How can a small helical protein grip a surface that mixes acidic and basic side chains with scattered nonpolar groups and exposed backbone? That is the problem posed by this site on an ABM domain-containing protein.

Target sequence: MESFYLIATIKPRHDKVVEAKEALRTLVAATKAEPGCEVYDLVFGTGGFEGAGSMDAGDWLMIERWASRVAWDAHMESAHVKHLSSIQKDFLREPSQLRFYTVN

Starting minibinder, 72 residues: SPEEEAERENARKVREIIERYDEIVASGSEKAREMVRPYYNQALNELLFLPLEEAKALAEKVKAVIEEALSQ

Every structure and binding outcome described here is a computational prediction, not a measurement.

The site includes a helical stretch, from target Trp72 to Lys89, and a loop, from target Leu92 to Ser96. The binder meets it with helices 1 and 2. Each mutant is made from, and compared with, the best design so far, called the working design. Residues belong to the binder unless assigned to the target.

## Mutant 1: Glu19 and Glu54

Problem: Glutamate 19 changes to alanine in helix 1, and glutamate 54 to lysine in helix 3. Neither has a steady target contact. What happens?

Solution: Predicted binding is far weaker, and no reliable pose emerges. Contacts do not explain this, though the shift in charge might disturb the binder itself.

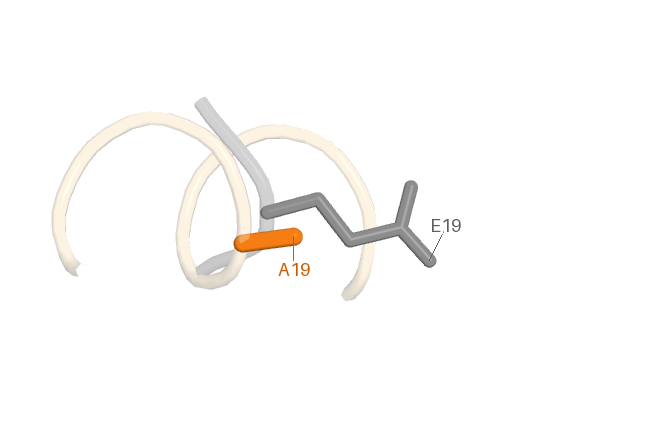
Glutamate 19 to alanine, overlaid on the earlier pose, with the old side chain gray and the new orange; target residues, blue elsewhere, are too distant to appear. In every panel, a dashed line is a polar contact in that particular model; only those that persist from model to model count as bonds in the text.

## Mutant 2: Arg37 and Leu44

Problem: In helix 2, Arg37 forms salt bridges with target Asp73 and Glu77. Leu44 rests against target Ser85 and makes a backbone hydrogen bond to target Gln88. What follows from changing arginine 37 to aspartate and leucine 44 to tyrosine?

Solution: The pair is predicted to impair binding severely, leaving the binder's placement uncertain. Aspartate would face two like charges, and tyrosine may crowd the target helix.

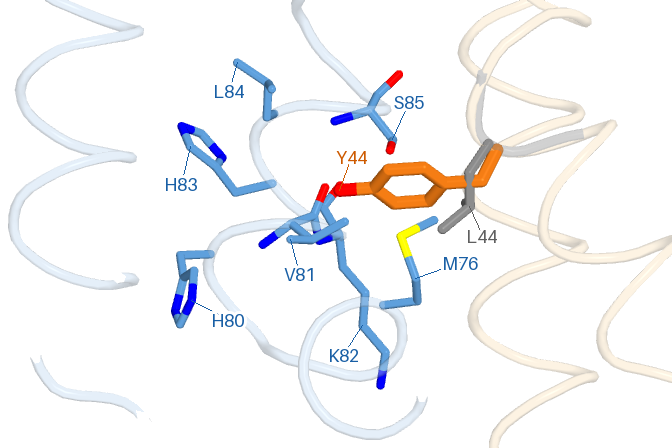
Leucine 44 to tyrosine, overlaid on the earlier pose near target Met76, Val81 and Ser85.

## Mutant 3: Asn45 and Phe49

Problem: Further along helix 2, Asn45 hydrogen bonds with target Gln88 and Ser96, while Phe49 lies against target Gln88, Lys89 and Leu92 through Pro95. What if asparagine 45 changes to proline and phenylalanine 49 to leucine?

Solution: Predicted binding is much weaker, without a dependable pose. Proline may distort the helix, and leucine may cover the loop less well than a ring.

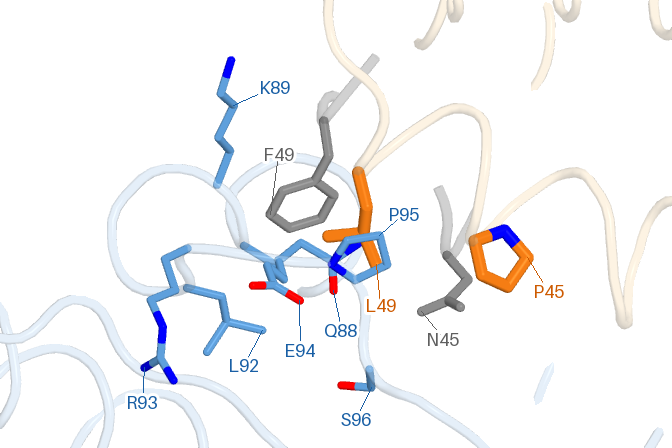
Phenylalanine 49 to leucine and asparagine 45 to proline, overlaid on the earlier pose beside target Leu92 through Ser96.

## Mutant 4: Ile18 and Arg37

Problem: Ile18, in helix 1, touches target Lys82, and Arg37 bridges the two target acids. How do isoleucine 18 to tyrosine and arginine 37 to lysine fare?

Solution: They are predicted to impair binding greatly, and the binder cannot be placed with confidence. Lysine keeps the charge but may not span both acids as arginine's forked tip does. Tyrosine's bulk could also contribute.

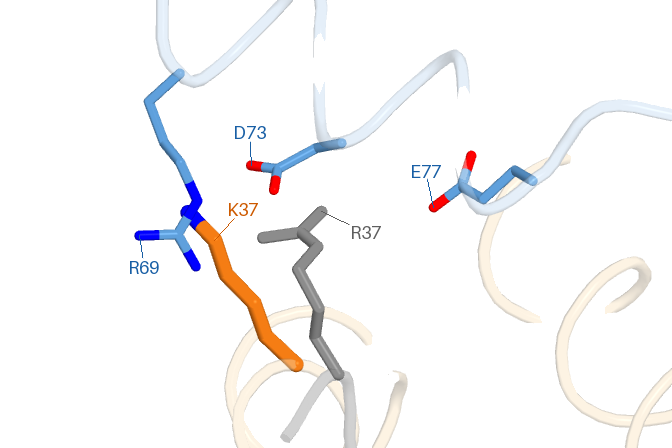
Arginine 37 to lysine, overlaid on the earlier pose near target Arg69, Asp73 and Glu77.

## Mutant 5: Glu7 and Glu46

Problem: Glu7, in helix 1, pairs with target Lys89, and Glu46, in helix 2, leans on target Pro95. What comes of changing glutamate 7 to lysine and glutamate 46 to glutamine?

Solution: Predicted binding is far weaker, and the pose is unresolved. Turning a salt bridge into a meeting of positive charges is a plausible cause, though the changes are not tested separately.

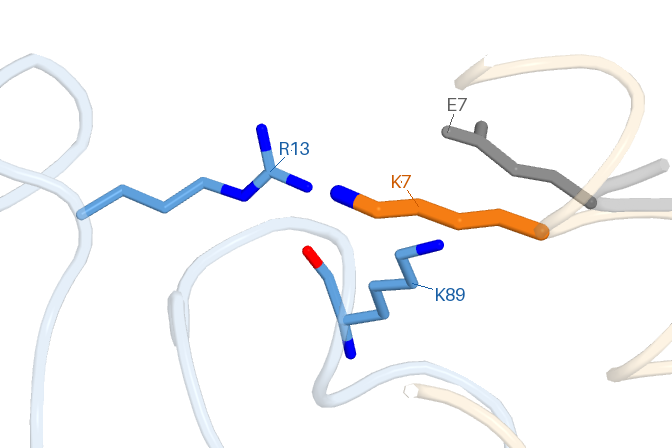
Glutamate 7 to lysine, overlaid on the earlier pose near target Arg13 and Lys89.

## Mutant 6: Ile24 and Leu48

Problem: Isoleucine 24 changes to leucine in helix 1, and leucine 48 to alanine in helix 2. Ile24 has no steady target contact, whereas Leu48 presses against target Ser86 and Lys89. What is the effect?

Solution: Predicted binding is stronger, and this becomes the working design. Leu24 stays out of the interface, and Ala48 only grazes target Lys89. Val14 now meets target Ser85, and Glu7 gains a salt bridge to target Arg13 while nearing the like charge of target Asp90. The smaller residue at 48 may let helix 1 settle closer.

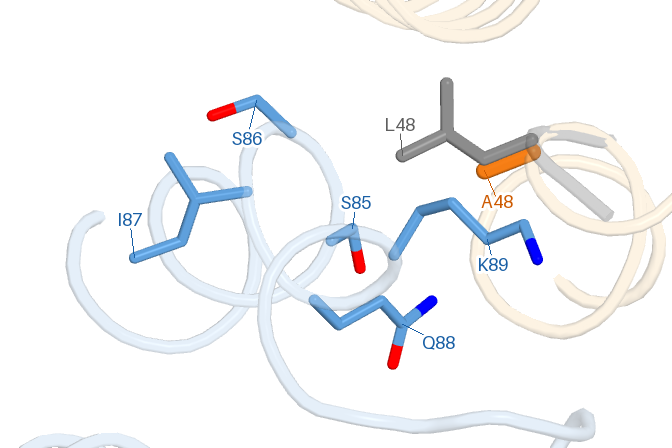
Leucine 48 to alanine, beside target Ser85 through Lys89.

## Mutant 7: Arg33 and Asn45

Problem: Arg33, in helix 2, forms a salt bridge with target Glu77, and Asn45 bonds to the backbone of target Ser96. What do arginine 33 to glutamate and asparagine 45 to arginine do?

Solution: Together they are predicted to impair binding. Arg45 keeps the bond and adds packing against target Ser96 and Leu98. However, Glu33 sits near target Glu77, Arg37 loses its bridge to that acid, and Val14 leaves target Ser85. Repulsion probably outweighs the added contact.

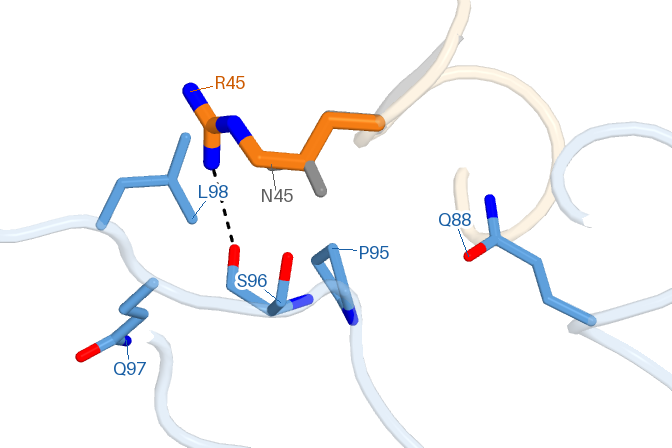
Asparagine 45 to arginine, near target Ser96 and Leu98.

## Mutant 8: Arg37 and Leu44

Problem: Arg37 engages target Asp73 and Glu77. Leu44 touches target Ser85 and now makes backbone hydrogen bonds to both it and target Gln88. What if arginine 37 changes to lysine and leucine 44 to glutamate?

Solution: Predicted binding is much weaker. Lys37 bridges only to target Asp73. Glu44 hydrogen bonds to target Ser85, but Val14 loses its contact there. Both the missing bridge and the cost of partly burying a charge may matter.

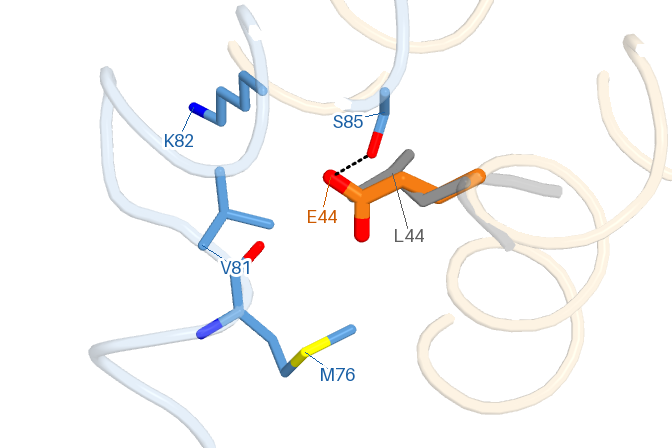
Leucine 44 to glutamate, among target Met76, Val81, Lys82 and Ser85.

## Mutant 9: Tyr21 and Asn41

Problem: Tyr21, in helix 1, lies against target Glu77 and hydrogen bonds to it. Asn41, in helix 2, contacts target Met76. How does the design respond to tyrosine 21 to asparagine and asparagine 41 to methionine?

Solution: Predicted binding is weaker. Met41 reaches target Trp72 as well as Met76, but Asn21 hardly meets target Glu77. The extra nonpolar contact seems not to make up for tyrosine's lost reach.

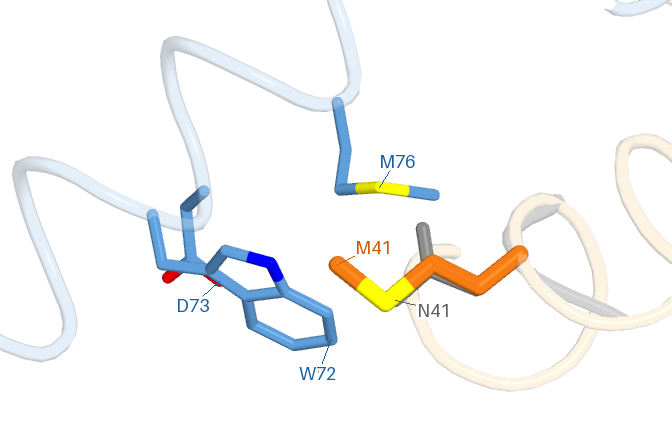
Asparagine 41 to methionine, near target Trp72, Asp73 and Met76.

## Mutant 10: Arg33 and Asn45

Problem: Arginine 33 changes to histidine, and asparagine 45 to histidine. Their partners are target Glu77 and the backbone of target Ser96, respectively. What results?

Solution: Predicted binding is about the same, and the working design stands. His33 hydrogen bonds to target Glu77, and His45 rests on target Met76 and Leu98. Leu44 gains contact with target Met76 but loses its backbone bond to target Ser85. Gains and losses appear to balance.

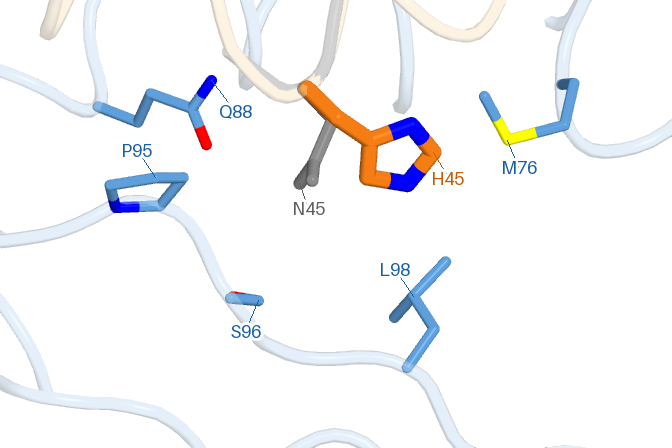
Asparagine 45 to histidine, near target Met76, Ser96 and Leu98.

## Mutant 11: Ala11 and Phe49

Problem: Ala11, in helix 1, brushes target Ser86, and Phe49 covers the target loop. What happens with alanine 11 to valine and phenylalanine 49 to tyrosine?

Solution: These changes are predicted to impair binding sharply, with no trustworthy pose to inspect. Valine may crowd the target helix, or tyrosine's hydroxyl may fit poorly against the loop.

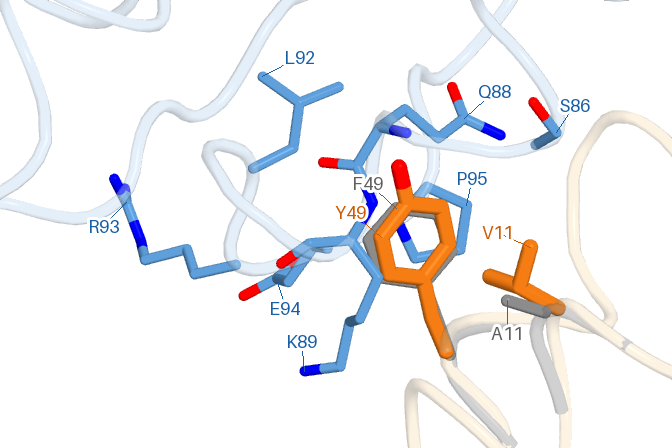
Phenylalanine 49 to tyrosine and alanine 11 to valine, overlaid on the earlier pose near target Ser86, Lys89 and Pro95.

## Mutant 12: Arg15 and Phe49

Problem: Arginine 15 changes to threonine, and phenylalanine 49 to valine. Arg15, in helix 1, lies against target Ser86, and Phe49 against the target loop. What is the outcome?

Solution: Predicted binding is far weaker, and no convincing complex forms in the model. Both replacements are shorter and branch near the backbone, so they may sacrifice reach and helix stability.

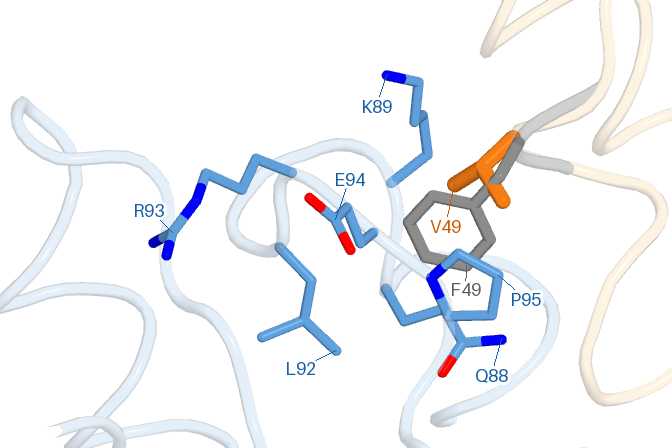
Phenylalanine 49 to valine, overlaid on the earlier pose beside target Gln88, Lys89 and Leu92 through Pro95.

## Mutant 13: Tyr40 and Leu52

Problem: Tyr40, in helix 2, hydrogen bonds to the backbone of target Met76. Leu52, in helix 3, has no steady target partner. How do tyrosine 40 to phenylalanine and leucine 52 to proline fare?

Solution: They are predicted to improve binding, and both enter the working design. Phe40 lightly touches target Met76 and Lys82, Pro52 stays off the target, and Glu7 no longer sits close to target Asp90. The tyrosine's bond seems dispensable, and proline may suit the start of helix 3, but neither change can be credited alone.

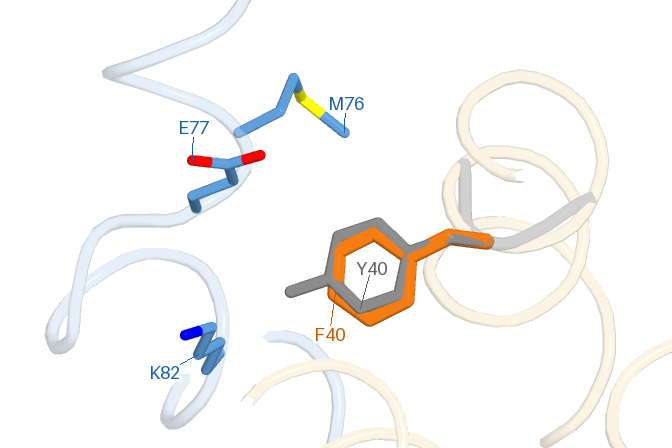
Tyrosine 40 to phenylalanine, near target Met76, Glu77 and Lys82.

## Mutant 14: Lys13 and Glu19

Problem: In helix 1, lysine 13 changes to leucine and glutamate 19 to alanine. Neither residue steadily contacts the target. What follows?

Solution: Predicted binding is stronger, and both changes are carried forward. Neither new residue engages the target, so contacts offer no explanation, though both favor helices. Ala19 also appears in mutant 1, suggesting that the loss there involves Lys54 or the different background.

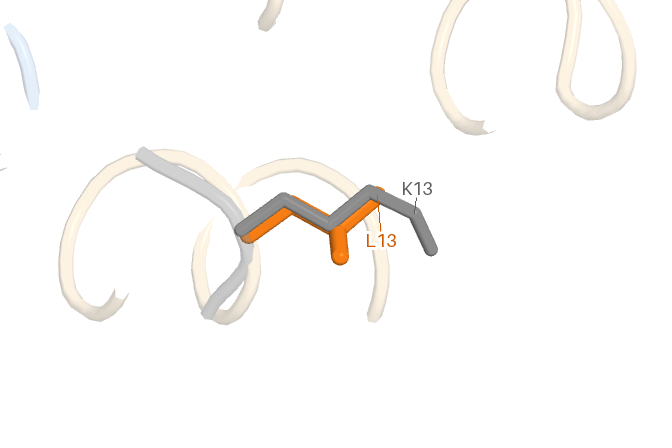
Lysine 13 to leucine, with no target residue near enough to draw.

## Mutant 15: Arg37 and Leu44

Problem: Arg37 still bridges target Asp73 and Glu77, and Leu44 still meets target Ser85 and Gln88. What do arginine 37 to lysine and leucine 44 to glutamate do in this working design?

Solution: Again they are predicted to impair binding greatly. Lys37 touches target Asp73 without any salt bridge, and Glu44 lacks the backbone bond to target Ser85. The repeat suggests a local mismatch that the intervening changes do not relieve.

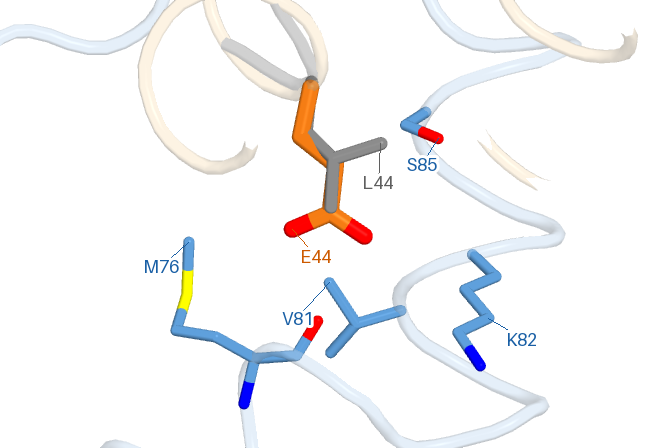
Leucine 44 to glutamate, beside target Met76, Val81, Lys82 and Ser85.

## Mutant 16: Glu7 and Ala48

Problem: Glu7 lies along target Lys89 and forms a salt bridge with it, while Ala48 just reaches that lysine. What if glutamate 7 changes to alanine and alanine 48 to serine?

Solution: Predicted binding is much weaker. The pose shifts, both new residues make only glancing contacts, and Asn41 leaves target Met76. The lost bridge may help position the binder, although serine could also unsettle helix 2.

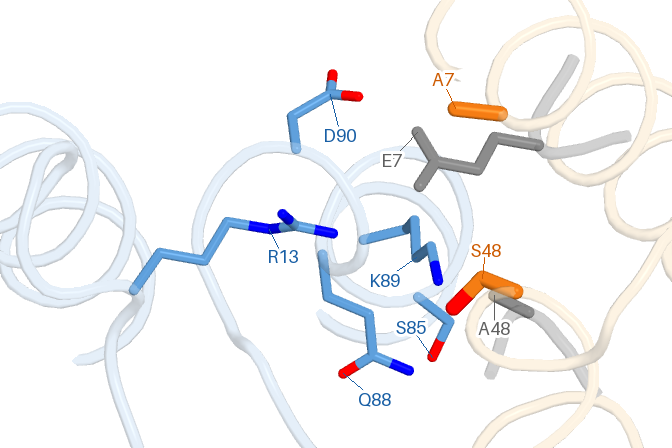
Glutamate 7 to alanine and alanine 48 to serine, near target Ser85, Gln88 and Lys89.

## Mutant 17: Phe40 and Phe49

Problem: Phe40 by now rests against target Lys82, and Phe49 against the target loop. What comes of phenylalanine 40 to isoleucine and phenylalanine 49 to tryptophan?

Solution: The pair is predicted to impair binding severely. Trp49 keeps the loop contacts and bonds to the backbone of target Leu92, and Ala48 closes on target Lys89. Yet Ile40 loses steady contact, Val14 and Asn41 lose their packing, and Tyr21 loses its hydrogen bond. The larger ring may pry the rest of the interface apart.

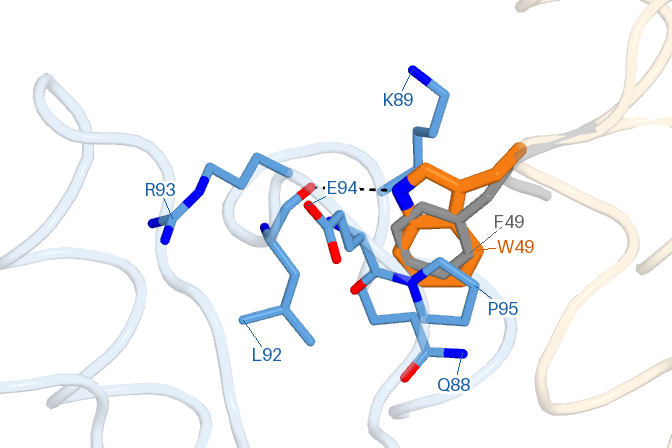
Phenylalanine 49 to tryptophan, against target Gln88, Lys89 and Leu92 through Pro95.

## Mutant 18: Glu7 and Phe49

Problem: Glu7 pairs with target Lys89, which Phe49 also touches along with the loop. How do glutamate 7 to methionine and phenylalanine 49 to tryptophan fare?

Solution: Predicted binding is far weaker. Met7 and Ala48 contact target Lys89, but the salt bridge is gone. Trp49 loses target Arg93, Val14 leaves target Ser85, and Asn45 no longer bonds to target Ser96. Lost charge, added bulk or both could be responsible.

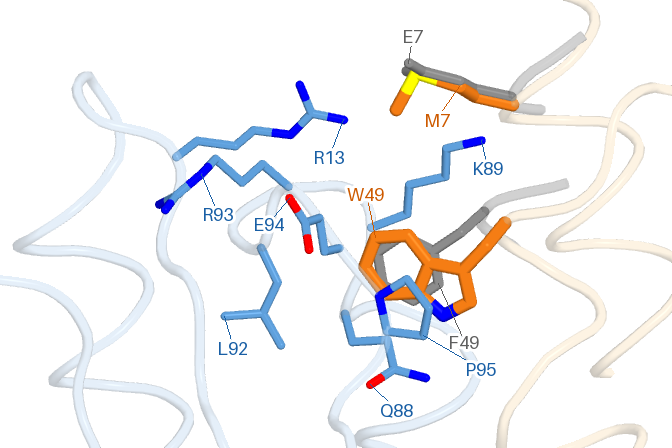
Phenylalanine 49 to tryptophan and glutamate 7 to methionine, near target Arg13, Lys89 and Leu92 through Pro95.

## What the target wants

Mutant 14 is the best design, with predicted binding far stronger than at the start and a confidently modelled interface. It carries Leu24 and Ala48 from mutant 6, Phe40 and Pro52 from mutant 13, and its own Leu13 and Ala19.

Final sequence: SPEEEAERENARLVREIIARYDELVASGSEKAREMVRPYFNQALNELAFLPPEEAKALAEKVKAVIEEALSQ

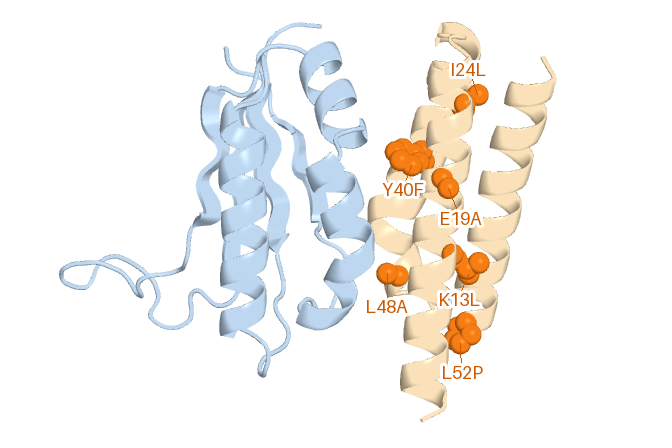
The final complex, with the target pale blue, the binder pale orange and side chains that differ from the start as orange spheres.

Because changes come in pairs, preferences at single positions are inferences. The predictions favor complementary charges: Arg37 spanning target Asp73 and Glu77, hydrogen bond donors at 21 and 33 reaching target Glu77, and Glu7 facing target Lys89. Asp22 pairs with target Lys82, but is untested.

They also favor nonpolar side chains along the target helix, with Ile18 and Phe40 against target Lys82, Val14 and Leu44 against target Ser85, and a small alanine at 48. Asn41 adds contact with target Met76. At the loop they favor Phe49, together with asparagine, or perhaps histidine, at 45. Positions outside the interface seem to matter too.

The predictions disfavor acids at 33, 37 or 44, lysine in place of Arg37, and loss of the negative charge at 7. Every mutant that replaces Phe49, whether with a larger or a smaller side chain, has much weaker predicted binding.